# Fitting a minibinder to the side of a helix bundle

How do you hold on to a protein surface where greasy side chains lie right beside charged ones? Covering the first is usually favorable, while covering the second strips away water that something must replace. That is the problem posed by our target, a four helix bundle protein from Bacteroides sp.

Here is the target: MMQNFEKLEVWQQARILVNDIYAITREFPEEERYGLTPQLRRAAISISSNIAEGAGRVSPKDQKHFFTMAFGSIYEVLSQIILSFDLGFINEDILQKIRTQIKTISGQLACLSSYIDKKINNSTPKP

And here is our starting binder, 82 residues long: SIDYDKMSDKELDKAALKEFGDIDLEEFLANKDDQSFEDVEAQSGAIERAFDWVLDRVKDPKKRQKVDDKLDAMRKAIIDSF

A model of the two together, with the target as the first chain:
């Protein structure tokens, strides 16, 4: 039986991004073994982990916290993938593919995060 | 093969809607008070996929920017509906 987060399209997109980052960084120079390779992988995994954890929380405030952390990790991946292009580790086609994946994930998170904000505001006692 | 860079904005919208068929942003926005988390996730995901489909095919930078601007506007419309 699939868990709640496994049914989320945004988590599935983050899962694909993790696999793509691993495939990309597998081709990075060996010298990056303690540089961009592990940093990109950790940041990408963080996106999927924070989405999954947010999906499992009952409290809308907890959900918001984890989705906010996922946003932070998205920006970290974007920054590091741009640097990887500047350093010549990836070509422009790969850069644009990752940019598109990141835009898709952050667009969905923005919509979901705003919906959660509505739930937080509606659950607050009104004057 | 099809030259998506020469399509009008209306033709691109039509092509994307044909590929993803069941996107009804107008109906989604009209039912804003009855939306579940799952409804928001499904509609926002479908919109993102439709625009990814277009951006995979349009290479002209000016047309890509117009598509991006439209996606941003639709995303904002969903967010503002809450």
């Amino acid at each position: 039986m699939m868990q709640n987060f496994e049914k989320l399209e945004v988590w599935q997109q983050a899962r694909i991004l993790v696999n793509d980052i691993y495939a990309i960084t597998r081709e990075f120079p060996e010298e990056e073994r303690y540089g961009l390779t592990p940093q990109l992988r950790r940041a990408a995994i963080s996106i999927s982990s924070n989405i999954a954890e947010g999906a499992g929380r009952v409290s809308p405030k907890d959900q918001k916290h984890f989705f906010t952390m996922a946003f932070g990790s998205i920006y970290e991946v974007l920054s590091q993938i741009i640097l990887s292009f500047d350093l010549g580790f990836i070509n422009e086609d790969i850069l644009q593919k990752i940019r598109t994946q990141i835009k898709t994930i952050s667009g969905q998170l923005a919509c979901l995060s705003s919906y959660i904000d509505k739930k937080i505001n509606n659950s607050t006692p009104k004057p | 093969s099809i030259d998506y860079d020469k399509m009008s904005d209306k033709e691109l919208d039509k092509a994307a809607l044909k590929e993803f068929g069941d996107i009804d942003l107008e109906e989604f926005l009209a039912n804003k008070d009855d939306q579940s988390f799952e409804d928001v996730e499904a509609q926002s995901g479908a919109i993102e996929r439709a625009f990814d489909w277009v951006l995979d095919r349009v290479k002209d930078p000016k047309k890509r920017q117009k598509v991006d601007d439209k996606l941003d506007a639709m995303r904002k419309a969903i967010i503002d509906s809450f």

Every structure and every shift in binding here comes from computation, not measurement. We compare each variant with the baseline, meaning the best design so far.

## Along the binder's third and fourth helices

We begin with A to V at position 46, in the binder's third helix, where the alanine has no lasting contact with the target. The predicted effect is that binding gets weaker. The valine variant cannot be placed reliably on the target, so contacts offer no explanation, though valine's branched side chain generally suits helices less well.

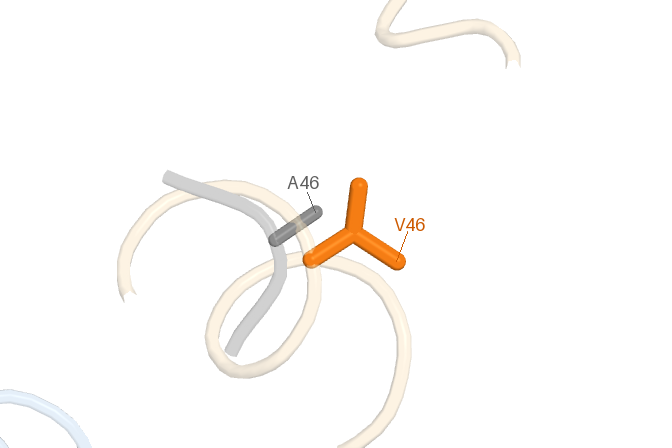
A to V at position 46, with the old side chain gray and the new one orange; target residues, blue in other close-ups, are too distant to appear. Here and below, any dashes link polar atoms that lie close in one sampled model; a bond that most other predictions lack is treated as absent in the text.

Now take R to F at position 75, in the fourth helix, where the arginine lies against target G107. Given this mutation, predicted binding drops sharply. No dependable complex emerges. Glycine leaves the target's backbone exposed, and a rigid ring may fit poorly against it.

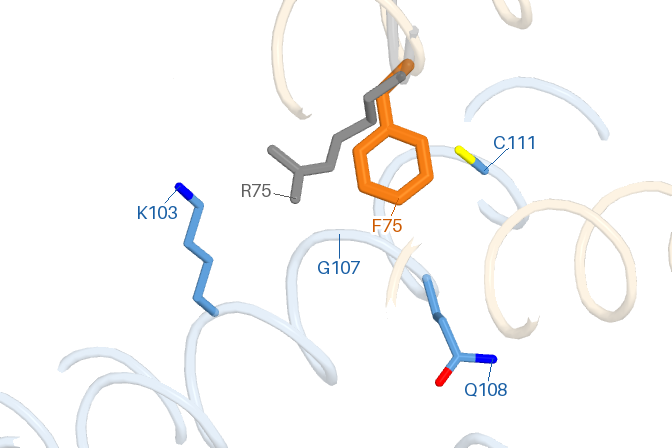
R to F at position 75, overlaid on the baseline pose beside target K103, G107, Q108 and C111.

What about R to Y at position 75, replacing that same contact with G107? Relative to the baseline, this greatly weakens the modelled association. The binder's position is again uncertain, and the ring shared by both replacements is a plausible cause.

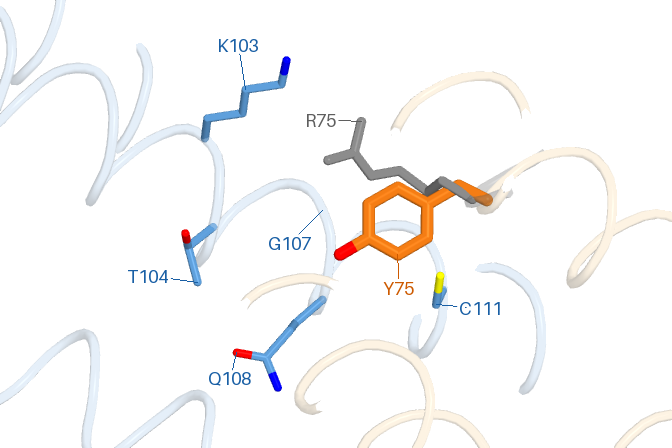
R to Y at position 75, overlaid on the baseline pose near target T104, G107 and C111.

Next come K to N at position 32 and F to H at position 37. The lysine grazes target K118, while the phenylalanine nestles among target L8, F67, L112 and Y115, with a backbone hydrogen bond to Y115. The pair is predicted to make a far looser binder. We get no trustworthy placement. A polar histidine in that greasy pocket is the natural suspect, but we cannot separate the mutations.

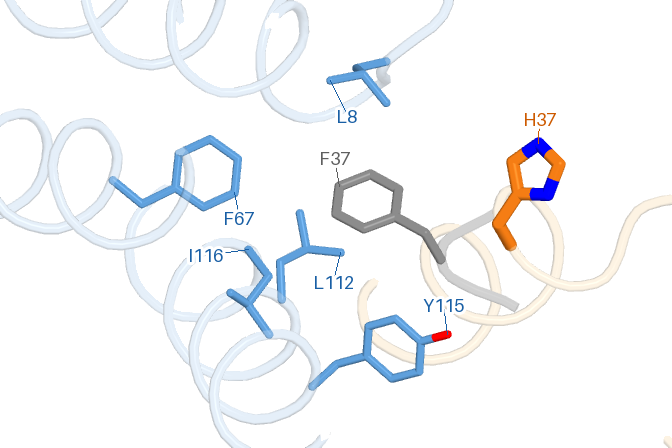
F to H at position 37, overlaid on the baseline pose among target L8, F67, L112, Y115 and I116.

Consider E to P at position 48, where the third helix rests on target T104. The computed effect is that binding gets neither stronger nor weaker, so the baseline stays. Proline only brushes T104. Elsewhere, binder I79 gains a backbone hydrogen bond to target S114, and binder E41 no longer sits close to the like charge of target E9. These shifts may offset proline's usual cost in a helix.

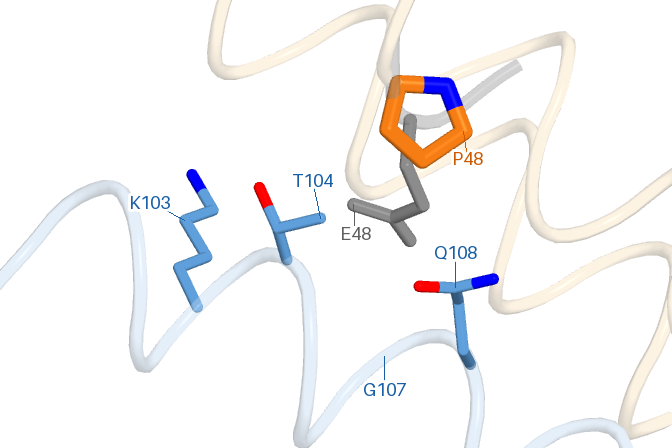
E to P at position 48, with target K103, T104, G107 and Q108.

Now try A to P at position 46, the alanine without a steady partner. Modelled binding falls steeply, and no clear docking remains. Since valine and proline both favor helices less than alanine does, this position may support the binder's own fold.

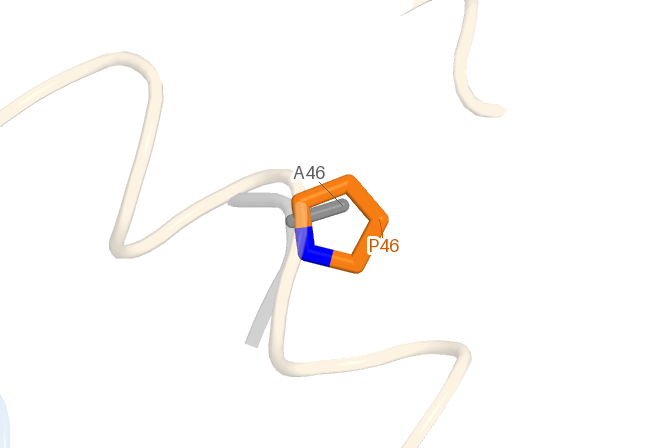
A to P at position 46, with no target residue near enough to draw.

## Around the start of the third helix

We turn to D to Q at position 33, in the second helix, where the aspartate has no persistent target contact in this baseline. The mutation weakens the predicted association. The variant has no reliable placement, and the contacts don't tell us why.

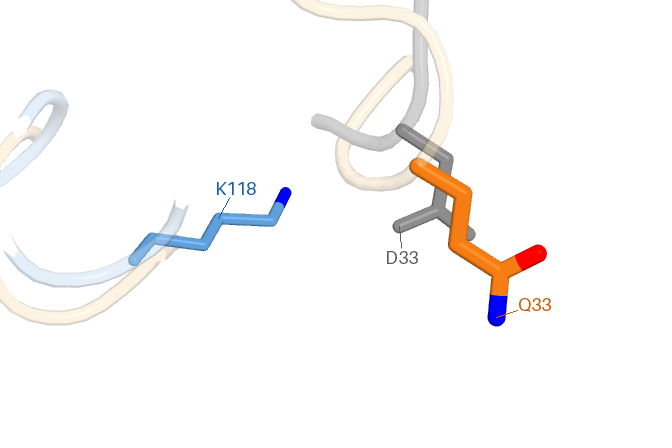
D to Q at position 33, with target K118.

Next is E to D at position 41. The glutamate touches target L8, E9 and L112 and hydrogen bonds to the backbone of E9 and V10, with its charge near that of E9. The mutation is predicted to make a tighter binder, and it becomes our baseline. Aspartate keeps the packing and hydrogen bonds, but the close approach of like charges disappears. Being one carbon shorter probably eases the repulsion.

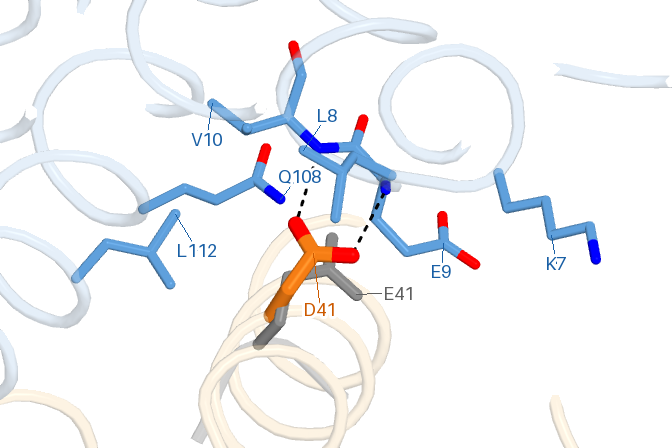
E to D at position 41, with target L8, E9, V10 and L112.

In the loop just before this helix, take S to L at position 36, where serine skims target Y115. The expected effect is much weaker binding. No convincing complex forms in the model. Serine often caps the start of a helix, a job leucine's side chain cannot do, so the cost may be structural.

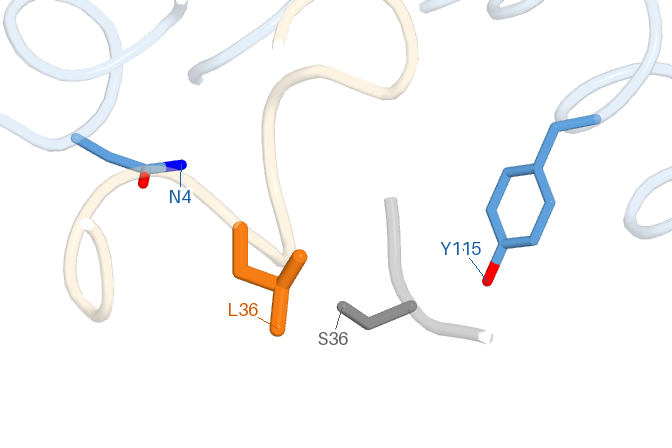
S to L at position 36, overlaid on the baseline pose near target N4 and Y115.

Now combine F to Y at position 37 with D to M at position 41. F37 fills its pocket, which here includes target I116, and D41 holds the backbone of target E9 and V10. Given both mutations, computed binding plunges, leaving the arrangement unresolved. Tyrosine may bury a hydroxyl, and methionine cannot replace aspartate's hydrogen bonds. Either could be responsible.

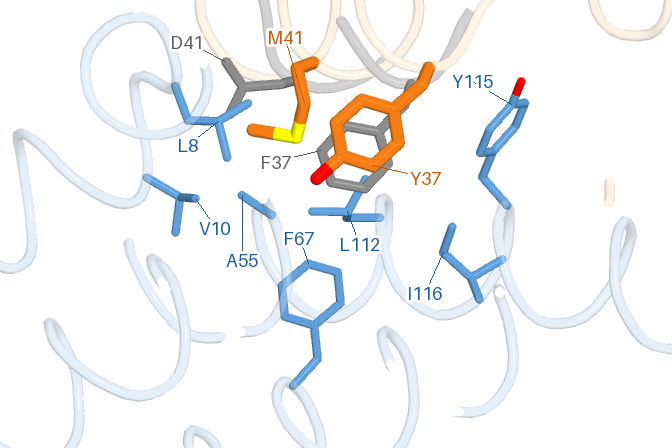
F to Y at position 37 and D to M at position 41, with target L8, V10, F67, L112 and Y115.

## The length of the fourth helix

Here we have D to E at position 68, where aspartate forms a salt bridge with target K103. Relative to the baseline, this strengthens the predicted association, and we carry it forward alongside D41. Curiously, the glutamate makes only glancing contact with K103, while binder I79 gains a backbone hydrogen bond to target S114. The helix may settle differently, but the local contact doesn't explain the gain.

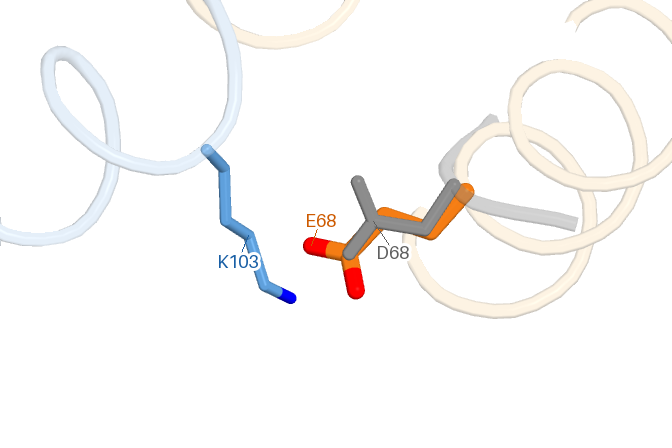
D to E at position 68, with target K103.

Then comes K to E at position 76, a lysine with no regular target partner. The binder is expected to be neither tighter nor looser, and we keep the lysine. Glutamate finds no partner either, which probably explains why reversing the charge matters so little.

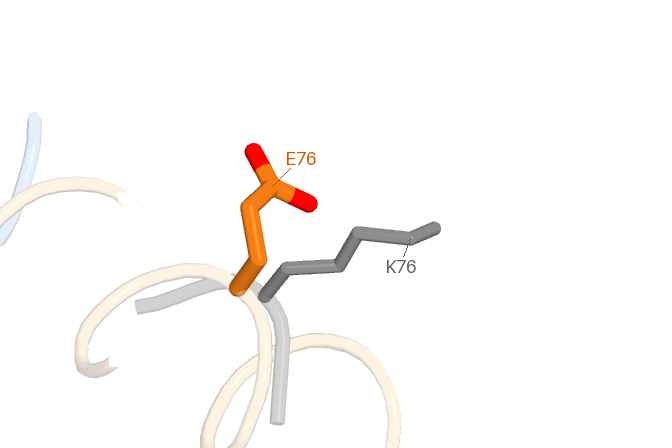
K to E at position 76, with no target residue close enough to show.

Take I to T at position 79. Isoleucine covers target A110, C111 and S114 and makes that backbone hydrogen bond. The modelled effect is that binding gets weaker. Threonine still touches C111 and S114 but loses A110 and the hydrogen bond. A salt bridge this baseline has between binder D33 and target K118 also goes. The patch seems to prefer a larger, nonpolar side chain.

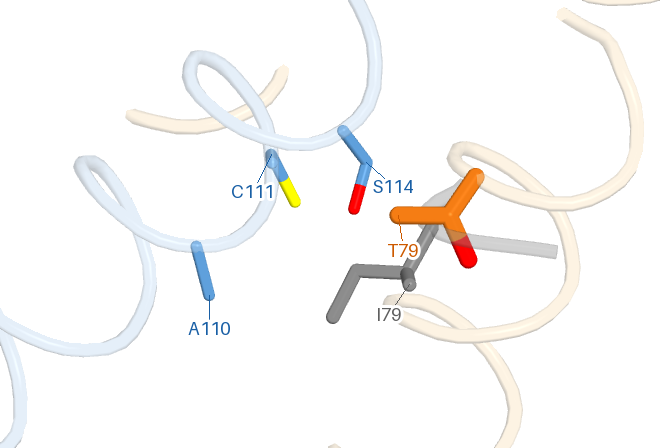
I to T at position 79, with target A110, C111 and S114.

## The third helix and its neighbors

We return with D to W at position 41, replacing the aspartate that meets target L8, E9, V10 and L112. Predicted binding drops a long way. There is no credible placement, and tryptophan is probably too bulky, as well as unable to accept those hydrogen bonds.

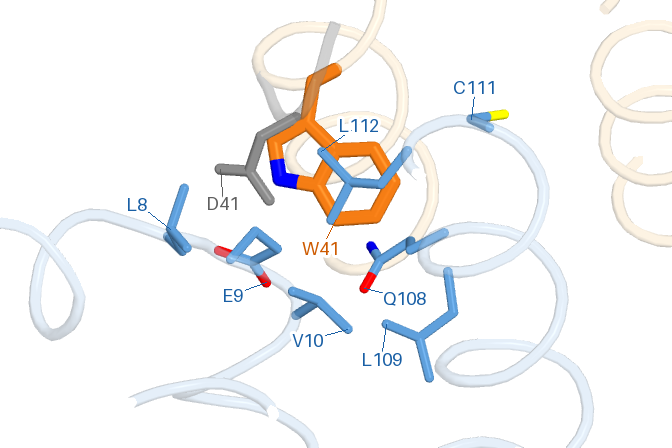
D to W at position 41, with target L8, E9, V10 and L112.

Now pair K to E at position 32 with E to Q at position 38. The old residues lightly touch target K118 and N4, respectively. Together, the mutations weaken the computed association. E32 has no stable contact, Q38 leans on and hydrogen bonds to target Q3, and binder D41 loses touch with target L112. A new hydrogen bond evidently doesn't guarantee a better prediction.

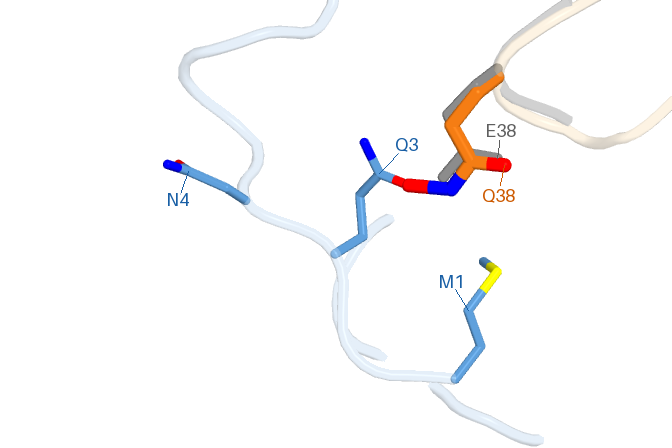
E to Q at position 38, with target M1, Q3 and N4.

Consider F to G at position 37 with E to Y at position 48. F37 occupies its hydrophobic pocket, and E48 now rests on target T104 and Q108. This is predicted to make a much looser binder, with no settled position on the target. Glycine would leave the pocket empty, although the tyrosine may also contribute.

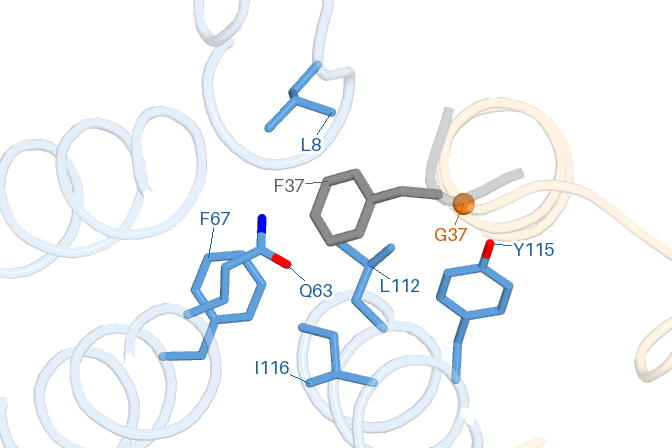
F to G at position 37, with target L8, F67, L112, Y115 and I116.

What about D to I at position 41, where aspartate bonds to the backbone of target E9 and V10? The predicted effect is far weaker binding, and the binder cannot be confidently placed. As with methionine and tryptophan, the likely trouble is losing the oxygens that accept hydrogen bonds.

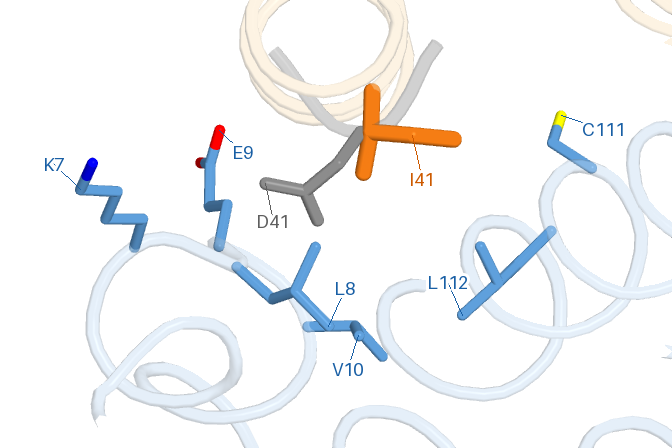
D to I at position 41, with target L8, E9, V10 and L112.

Now take E to A at position 48 with R to M at position 75. The glutamate lies on target T104 and Q108, and the arginine on G107. Given this pair, predicted binding rises, and both mutations enter the baseline. Alanine keeps the same partners, while methionine reaches target C111 as well as G107. Binder L55 now meets target T100, and binder R64 touches and hydrogen bonds to target Q96, although D41 loses contact with L112. A small side chain and a flexible nonpolar one may let the helices sit closer, but neither earns the credit alone.

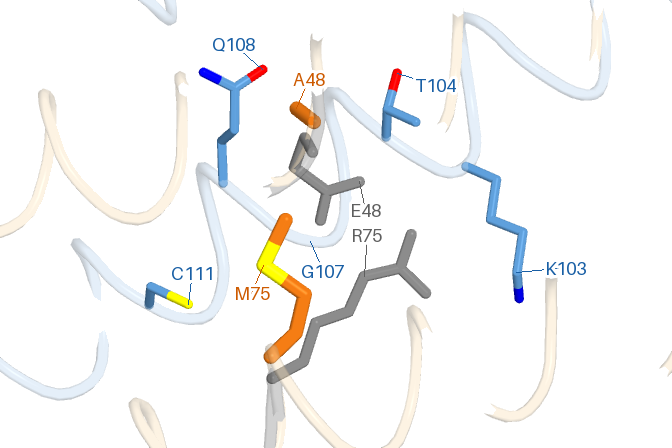
R to M at position 75 and E to A at position 48, with target T104, G107, Q108 and C111.

Here is E to Q at position 38 by itself, where glutamate just reaches target N4. It leaves the modelled association about where it was, so the baseline stands. Glutamine has no consistent contact, and binder R64 loses its hydrogen bond to target Q96. This suggests position 32 mattered in the earlier pairing, though the baseline has since changed.

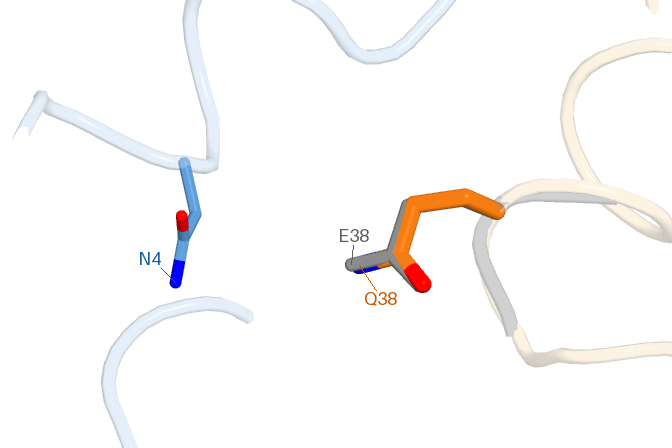
E to Q at position 38, with target N4.

## The whole interface

The best design carries D41, A48, E68 and M75. It is predicted to bind far better than the start, with a confidently modelled interface.

Its sequence is: SIDYDKMSDKELDKAALKEFGDIDLEEFLANKDDQSFEDVDAQSGAIARAFDWVLDRVKDPKKRQKVEDKLDAMMKAIIDSF

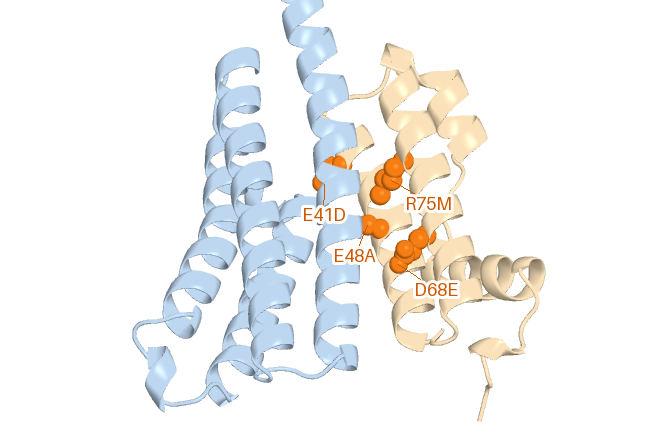
The final complex, with the target pale blue, the binder pale orange and the mutated side chains as orange spheres.

So what does this target want? The predictions favor phenylalanine at binder position 37, in the pocket formed by target L8, F67, L112, Y115 and I116, although it is never mutated alone. At position 41 they favor a short hydrogen bond acceptor, aspartate, against the backbone of target E9 and V10.

Around target G107 and C111, they favor nonpolar side chains: isoleucine at binder position 79, and flexible methionine at 75 together with a small alanine at 48. Near target K103, glutamate at 68 is preferred to aspartate.

They argue against aromatic rings at 75, hydrophobic replacements at 41 and threonine at 79. They also favor keeping binder D33, S36 and A46, a reminder that a residue with little visible contact is not necessarily free to change.